# Reading the interface between a nanobody and ribonuclease P protein component 1

Our target is archaeal ribonuclease P protein component 1: MNVNKRKIKWLKRSALKHEIIGKRIEVIDSSCPHYVGIKGIVIDETKNTLKIRCEDGHDRIVPKRSCKFRMWINDEVFVEFNGIEINYRPHERITKSRWV

Our starting nanobody, numbered sequentially along its chain, is: EVQLLESGGGLVQPGGSLRLSCAASGRTSSDLQIGWFRQAPGKGREFVATIKFSSGSTYYGDSVKGRFTISRDNSKNTAYLQMNSLRAEDTAVYYCAADQTPGYFRIGASYYDYWGQGTQVTVSS

This is the structural model for those sequences.
């Protein structure tokens, strides 16, 4: 049903406008190969970066613009997005969305 | 309405290979996601692999990662599951399933609206 498909598309964009600290995330592609495969829990966010706490206990900082991410919404659902889609300060990202 | 037709199942020796096909027809879109699930006798349905047709992006269940490869042919609306290094534990009925929700990847069977009839894969010496 067309309404349900539009609602689901809005939910993806709503996921990206909500707080992403605490979400499980992985870098799945990047122009800099050293970032690919970095995964863990997002523990901090700036306009241009994410800080990811990895399973090995190390915190790694990755750029948003040059990376593509897989972010888990729950244990059975994830979204994939280019980091440029979230290249805003956290407050601006959450409040600027027109997708409600 | 999406219709799915699986093929390629059969009997194979341990260590062997099989290639499954899932042809989708009907009202398909660029948001088509095909997932493979399997069900062994007496067990629940297990996620195997999925592919998003628009991007080619894939995700694999832990039990098959490194041995199975999912691919697609957009011109035929067909997904393929190449199964290598088969083991007795891979014996199951394999189902393909379809979801057309934009943006999300789903690995839970309850999220898929359309299902094929299943094809039997038996790995036996």
């Amino acid at each position: 049903m067309n309404v349900n498909k539009r609602k689901i598309k809005w939910l993806k964009r709503s996921a990206l406008k909500h707080e992403i600290i605490g979400k499980r995330i992985e870098v799945i592609d990047s122009s800099c190969p050293h970032y690919v495969g970095i995964k863990g829990i997002v523990i901090d966010e700036t306009k241009n970066t994410l800080k990811i706490r990895c399973e090995d206990g190390h915190d790694r900082i990755v750029p948003k613009r040059s990376c593509k991410f897989r972010m888990w919404i729950n244990d059975e659902v994830f979204v994939e997005f280019n980091g440029i889609e979230i290249n805003y300060r956290p407050h601006e990202r959450i409040t600027k969305s027109r997708w409600v | 309405e999406v219709q799915l037709l699986e093929s390629g199942g059969g009997l194979v020796q341990p260590g062997g290979s099989l290639r499954l096909s899932c042809a989708a027809s009907g009202r398909t879109s660029s948001d088509l996601q095909i997932g493979w699930f399997r069900q062994a006798p007496g067990k629940g349905r297990e996620f195997v692999a999925t592919i998003k047709f628009s991007s080619g992006s894939t995700y694999y269940g832990d039990s098959v990662k490194g041995r199975f490869t999912i691919s697609r042919d957009n011109s035929k609306n067909t997904a393929y599951l190449q199964m290598n290094s088969l083991r007795a534990e891979d014996t199951a009925v394999y189902y393909c399933a379809a979801d057309q929700t934009p943006g999300y990847f789903r690995i839970g069977a309850s999220y898929y609206d359309y299902w094929g009839q299943g094809t039997q894969v038996t790995v036996s010496s």

Nothing here comes from a measurement; every structure and every outcome is predicted.

## 1. Positions 104 and 111

Should we change the binder's Y to W at position 104 and Y to R at position 111, the target is predicted to be held much more weakly. Both tyrosines sit in CDR3. Y104 hydrogen-bonds to the backbone of target L11 and rests against L11, V77 and V79, while Y111 lies against target E76 and V77. Tryptophan is bulkier and lacks the hydroxyl, and arginine gives up the ring. Either could matter, but the mutant has no reliable placement to inspect. The starting design remains the running best.

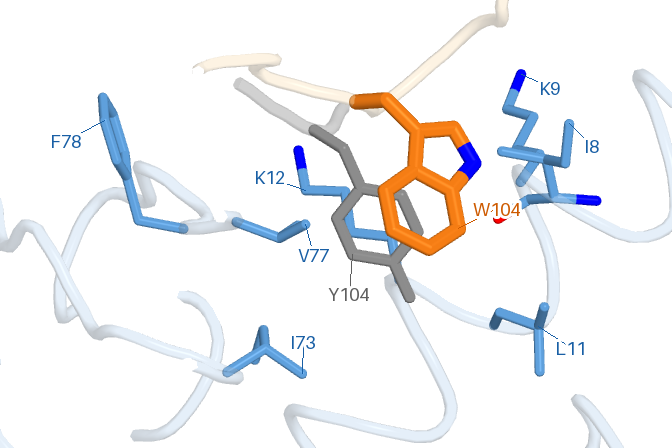
Y to W at position 104, laid onto the earlier pose near target L11, I73 and V77, with the old side chain gray, the new one orange and target residues blue. Dashes in these pictures mark polar contacts in a single prediction; some don't hold up in repeat predictions, and the text doesn't count them.

## 2. Positions 101 and 105

When introduced into this binder, T to I at position 101 and F to Y at position 105 have essentially no predicted effect on binding. In CDR3, T101 only grazes target I8, and isoleucine finds no lasting partner. F105 pairs backbone to backbone with target strand residue F78 and leans on F78 and E80. Tyrosine keeps all this and adds a hydrogen bond to E80, yet the mutant is no better overall. We carry neither substitution forward.

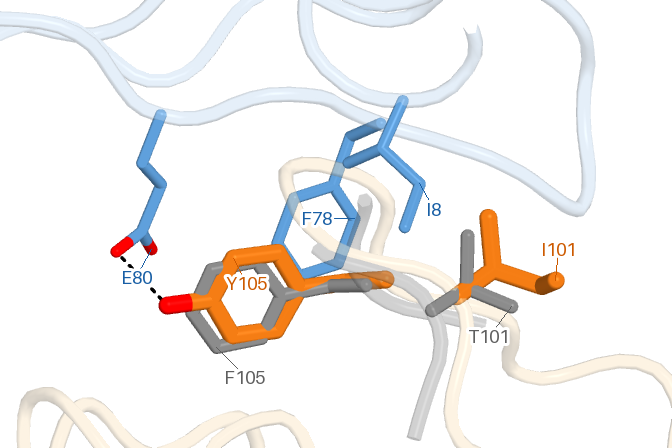
T to I at position 101 and F to Y at position 105, with target I8, F78 and E80.

## 3. Positions 105 and 111

There is reason to expect that F to E at position 105 and Y to F at position 111 make binding weaker. Glutamate keeps the backbone bond to target F78, but brings a negative charge close to target E80. That repulsion is a plausible cause, since contacts elsewhere grow: binder F111 adds target R6 to E76 and V77, and binder Y104 now touches target A15 and hydrogen-bonds to its backbone. The running best stands.

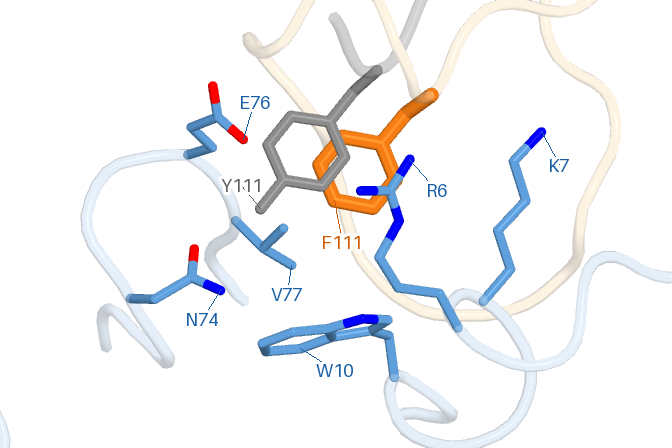
Y to F at position 111, with target R6, N74, E76 and V77.

## 4. Positions 57 and 111

Should S to T at position 57 and Y to R at position 111 be adopted, we predict a far weaker hold on the target. S57, in the binder's CDR2, hydrogen-bonds to target E80. Threonine could do likewise, but this mutant cannot be positioned with confidence. Both mutants carrying R111 fare badly, which suggests that a positive charge near target E76 is no substitute for the ring, though each has another substitution too. We set this pair aside.

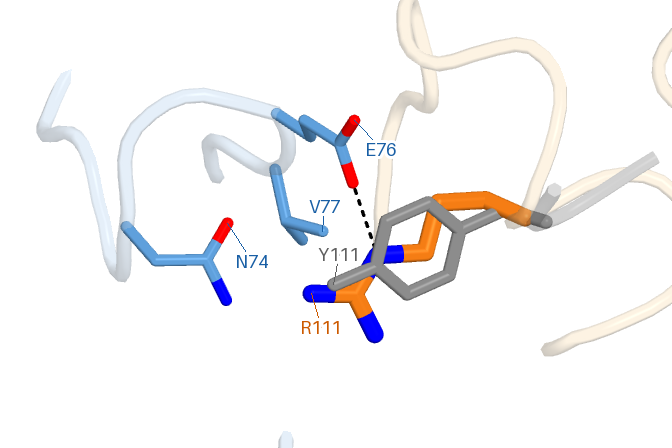
Y to R at position 111, with target N74, E76 and V77.

## 5. Positions 101 and 107

In this binder, T to S at position 101 and I to F at position 107 severely impair predicted binding. Binder T101 has little contact to lose. I107, also in CDR3, nestles against target W72 and E76 and pairs with the E76 backbone. A rigid ring may not fit there, although without a dependable model of the complex that is only an inference. The running best is unchanged.

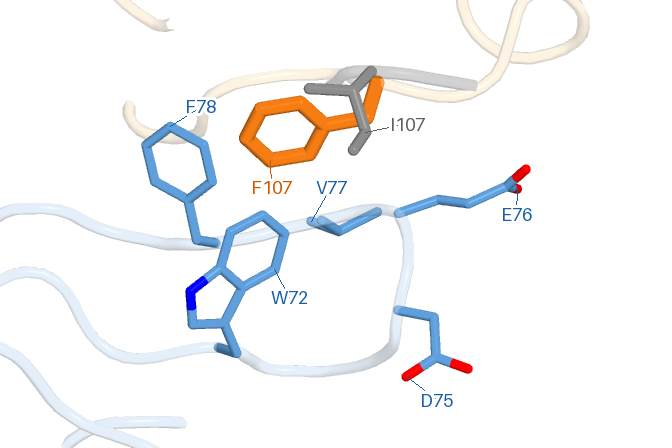
I to F at position 107, laid onto the earlier pose beside target W72, E76 and F78.

## 6. Positions 104 and 107

We expect Y to K at position 104 and I to M at position 107 to make binding much weaker. Lysine puts a charge where the binder's ring meets the greasy L11, V77 and V79 of the target. Methionine stays hydrophobic, but trades a compact branch for a flexible chain beside target W72. No trustworthy arrangement emerges to tell these effects apart, and we keep neither.

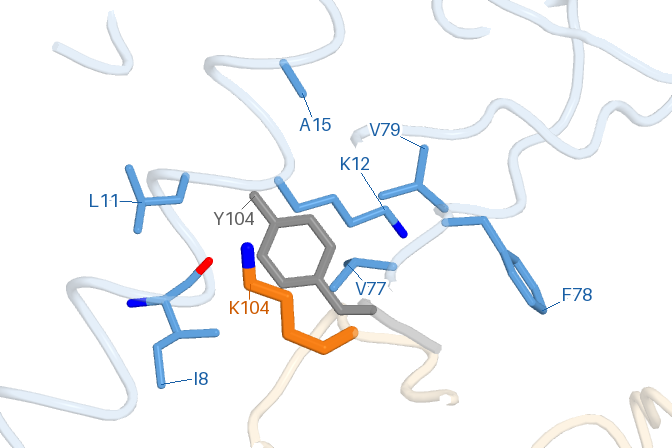
Y to K at position 104, laid onto the earlier pose among target L11, A15, V77 and V79.

## 7. Positions 103 and 105

Should we adopt G to N at position 103 and F to M at position 105, the target is predicted to be held about equally tightly. G103, in CDR3, just brushes target K12, F78 and V79, whereas asparagine settles against K12. Methionine keeps both the backbone bond and the packing with target F78, while losing E80. So position 105 apparently need not be aromatic. With nothing gained, the running best stays.

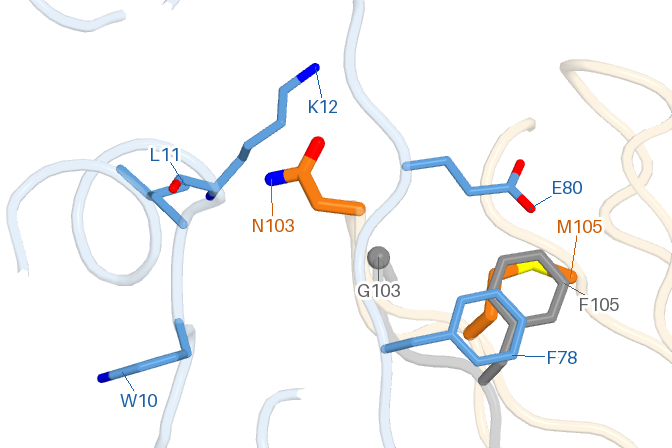
G to N at position 103 and F to M at position 105, with target K12, F78 and E80.

## 8. Positions 57 and 59

Introduced together, S to D at position 57 and Y to W at position 59 are predicted to impair binding greatly. Aspartate puts a negative charge where the binder's serine bonds to the negative target E80. Y59, also in CDR2, lies across target R70, W72 and F78, where a larger ring might be crowded. Both explanations are tentative, since the mutant's position is unresolved. We discard the pair.

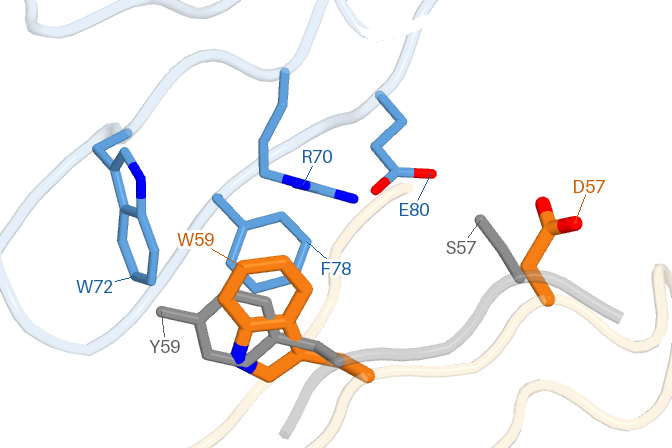
S to D at position 57 and Y to W at position 59, with target R70, W72, F78 and E80.

## 9. Positions 58 and 107

There is reason to expect that T to Q at position 58 and I to N at position 107 make binding far weaker. T58, in CDR2, has a backbone hydrogen bond with target R70, which glutamine could in principle preserve. Suspicion falls more on the polar asparagine, a poor replacement for isoleucine against target W72. We have no credible complex to check this in, and neither substitution is kept.

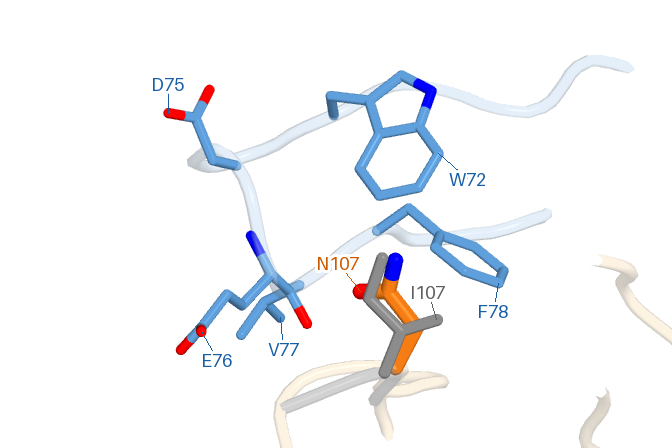
I to N at position 107, with target W72, E76 and F78.

## 10. Positions 107 and 108

Should I to V at position 107 and G to T at position 108 be adopted, the predicted hold on the target is weaker. Valine is a carbon shorter and may cover target W72 less well. Binder G108 only skims target E76, but glycine permits backbone shapes that threonine resists, so CDR3 itself may be strained. The mutant's placement is too uncertain to decide, and the running best stands.

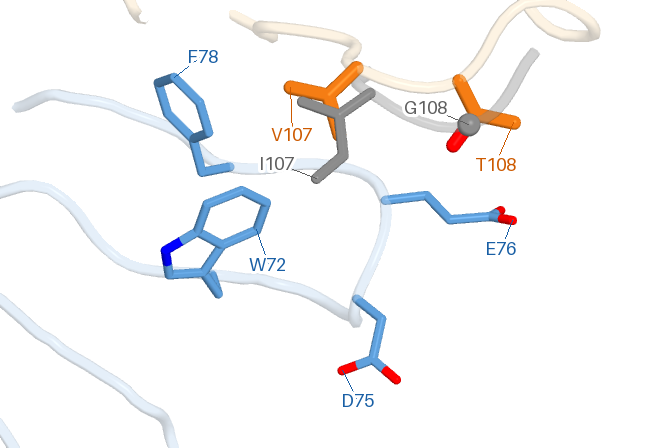
I to V at position 107 and G to T at position 108, with target W72, D75 and E76.

## 11. Positions 59 and 107

When introduced into this binder, Y to L at position 59 and I to Y at position 107 sharply impair predicted binding. Both original side chains touch target W72. We are removing a ring from one and adding a ring to the other, and the changes evidently do not compensate. Shape may matter as much as hydrophobicity here, though the prediction offers no reliable geometry. We keep the originals.

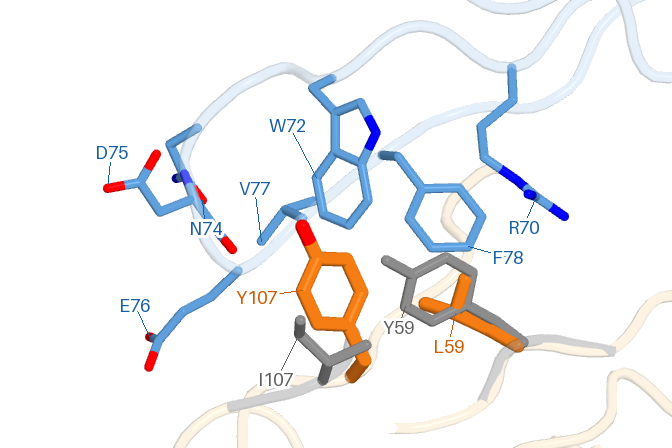
Y to L at position 59 and I to Y at position 107, laid onto the earlier pose near target R70, W72, E76 and F78.

## 12. Positions 57 and 107

We can expect S to H at position 57 and I to L at position 107 to make binding weaker. Histidine preserves the hydrogen bond to target E80. Leucine preserves the packing against target W72 and E76 and the backbone bond to E76, and even reaches F78. The contacts do not explain this loss, and we stay with the starting design.

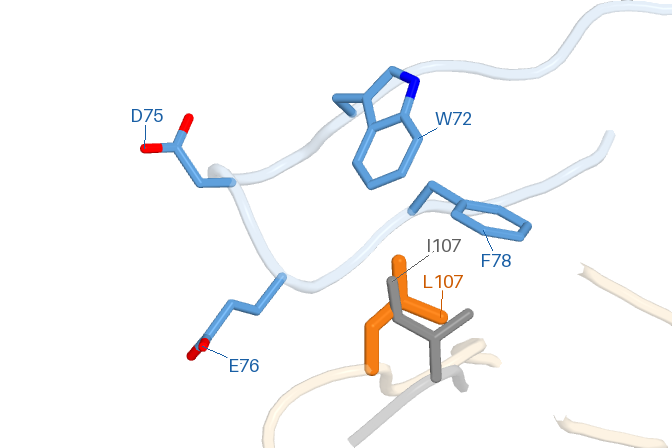
I to L at position 107, with target W72, E76 and F78.

## 13. Positions 103 and 105

Should G to F at position 103 and F to I at position 105 be adopted, the target is predicted to be held more tightly. Where glycine hardly makes contact, the new ring lies against target L11, K12, A15 and V79, bridging helix and strand. Isoleucine, whose branched shape suits strand pairing, retains the backbone bond to target F78 and the packing with F78 and E80. The added nonpolar burial is a likely contributor, but the substitutions arrive together. This mutant becomes the running best.

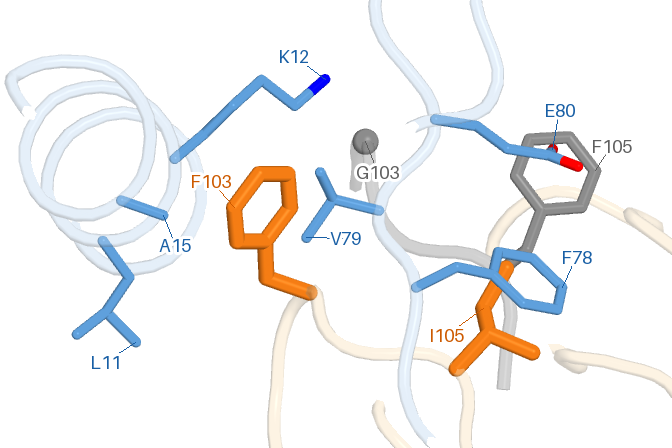
G to F at position 103 and F to I at position 105, with target L11, K12, A15, F78, V79 and E80.

## 14. Positions 59 and 105

Introduced into the new running best, Y to V at position 59 and I to V at position 105 greatly impair predicted binding. Both side chains shrink. Binder V59 still touches target F78 but loses R70 and W72, while V105 keeps its hold on F78 and loses E80. The backbone pairing survives, so it appears insufficient without side chains that cover the surrounding strands. Neither valine goes forward.

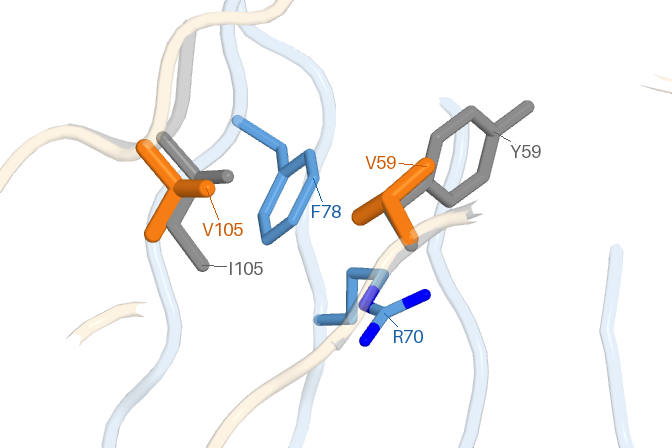
Y to V at position 59 and I to V at position 105, with the old binder laid onto the new pose beside target R70 and F78.

## 15. Positions 57 and 107

There is reason to expect that S to H at position 57 and I to R at position 107 make binding much weaker. Arginine forms a salt bridge with target E76 but leaves W72, and the nanobody shifts. Its H57 now bonds to target R70 instead of E80 and touches F78. Binder F103 and Y104 gain strand contacts, but Y59 loses target R70, W72 and F78 altogether. The salt bridge seems a poor trade for that packing, and the running best stands.

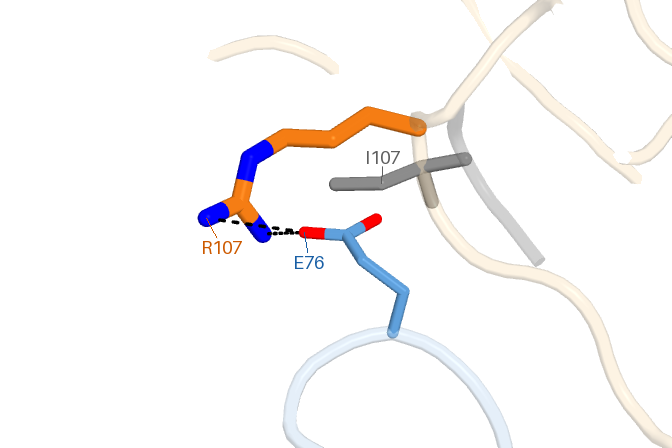
I to R at position 107, with the old binder laid onto the new pose beside target E76.

## 16. Positions 31 and 108

Should we adopt D to L at position 31 and G to Y at position 108, we predict that the target will be held far more weakly. Both original contacts are faint: D31, in CDR1, with target N4 and I8, and G108 with target E76. The mutant finds no convincing placement. As with threonine earlier, there may be little room for a side chain at 108, though neither mutant isolates that position. We drop both substitutions.

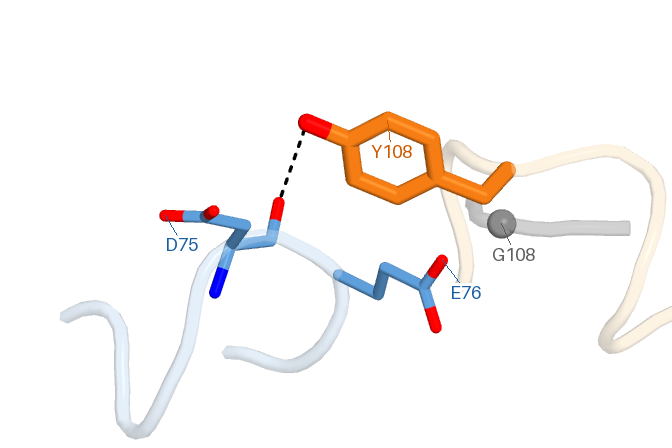
G to Y at position 108, with target D75 and E76.

## 17. Positions 103 and 104

When introduced into this binder, F to N at position 103 and Y to D at position 104 severely impair predicted binding. In the running best, these rings together cover target L11, K12, A15, I73, V77 and V79. The mutant cannot be placed reliably. Asparagine at 103 is tolerated in mutant 7, on a different background, so we lean toward blaming the charged aspartate on this largely hydrophobic surface. Both rings stay.

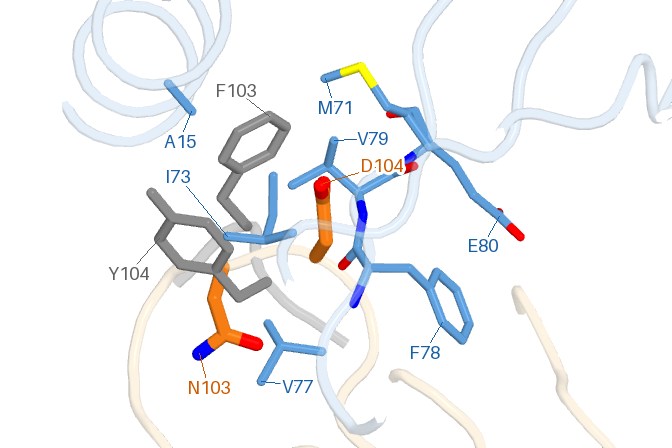
F to N at position 103 and Y to D at position 104, laid onto the earlier pose near target A15, I73, V77 and V79.

## 18. Positions 33 and 106

There is reason to expect that Q to G at position 33 and R to P at position 106 make binding stronger. Position 33, in CDR1, has no persistent target contact either way. In CDR3, R106 rests on target V77, whereas proline only grazes E76 and V77. But the nanobody shifts: its Y104 regains the hydrogen bond to the target L11 backbone, and its G108 pairs with the E76 backbone. Proline may stiffen the loop, or glycine may make room for it; we cannot separate them. This mutant becomes the running best.

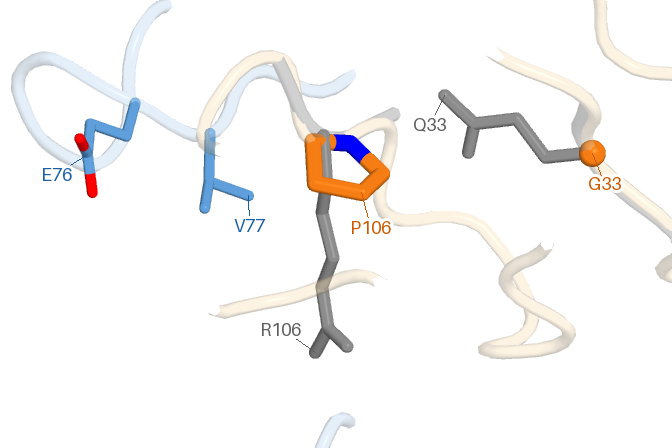
Q to G at position 33 and R to P at position 106, with the old binder laid onto the new pose near target E76 and V77.

## 19. Positions 103 and 110

Should F to G at position 103 and S to D at position 110 be adopted, the predicted hold on the target is weaker. In the shifted complex, F103 leans on target K12, and glycine leaves only glancing contacts. S110, in CDR3, has a backbone hydrogen bond with target N2, while aspartate merely brushes V3 and R6. Binder Y104 also loses its bond to target L11 and its contact with I73, so the ring at 103 may help seat its neighbor, though D110 could share the blame. We keep the running best.

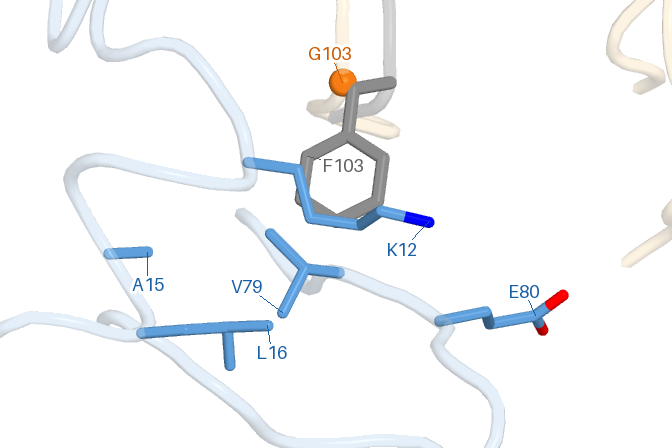
F to G at position 103, with target K12, A15 and V79.

## What this target wants

Our overall best is mutant 18, carrying Q to G at position 33, G to F at position 103, F to I at position 105 and R to P at position 106. It is predicted to bind much more strongly than the start, with moderate confidence in the modelled interface.

Its sequence is: EVQLLESGGGLVQPGGSLRLSCAASGRTSSDLGIGWFRQAPGKGREFVATIKFSSGSTYYGDSVKGRFTISRDNSKNTAYLQMNSLRAEDTAVYYCAADQTPFYIPIGASYYDYWGQGTQVTVSS

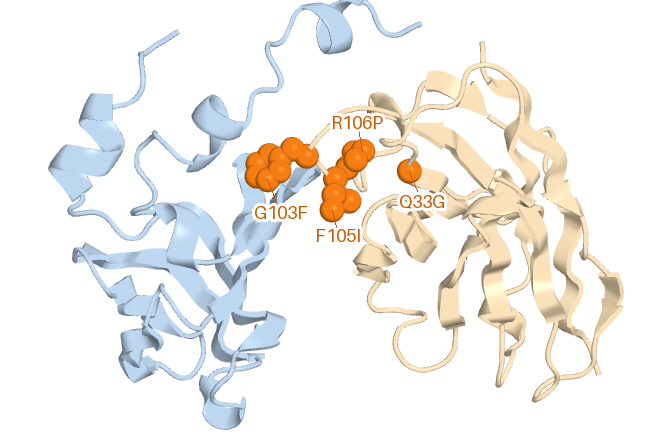
The final complex, with the target pale blue, the binder pale orange and the side chains that differ from the start as orange spheres.

The predictions favor a CDR3 that pairs backbone to backbone with the target, through binder I105 to target F78 and binder I107 and G108 to target E76. Around that, they favor a ring at 103 against target K12, and tyrosine at 104, which lies among target W10, L11, A15, I73, V77 and V79 and hydrogen-bonds to the L11 and A15 backbones. Position 105 accepts several sizeable, uncharged side chains, whereas every mutant replacing I107 beside target W72 fares worse. G33 and P106 are favored as a pair, probably for loop shape.

In CDR2, the predictions favor Y59 across target R70, W72 and F78, with S57 bonding to target E80 and T58 to target R70. Binder Y111 lies against target E76 and V77 and bonds to N74. Toward the target's N terminus, binder D99 forms a salt bridge with K5, and S110 a backbone hydrogen bond with N2.

Since substitutions always come in pairs, the warnings are inferences. The predictions disfavor negative charge near target E80, charged residues at binder positions 104, 107 and 111, replacing the tyrosine at 59, and adding a side chain at 108.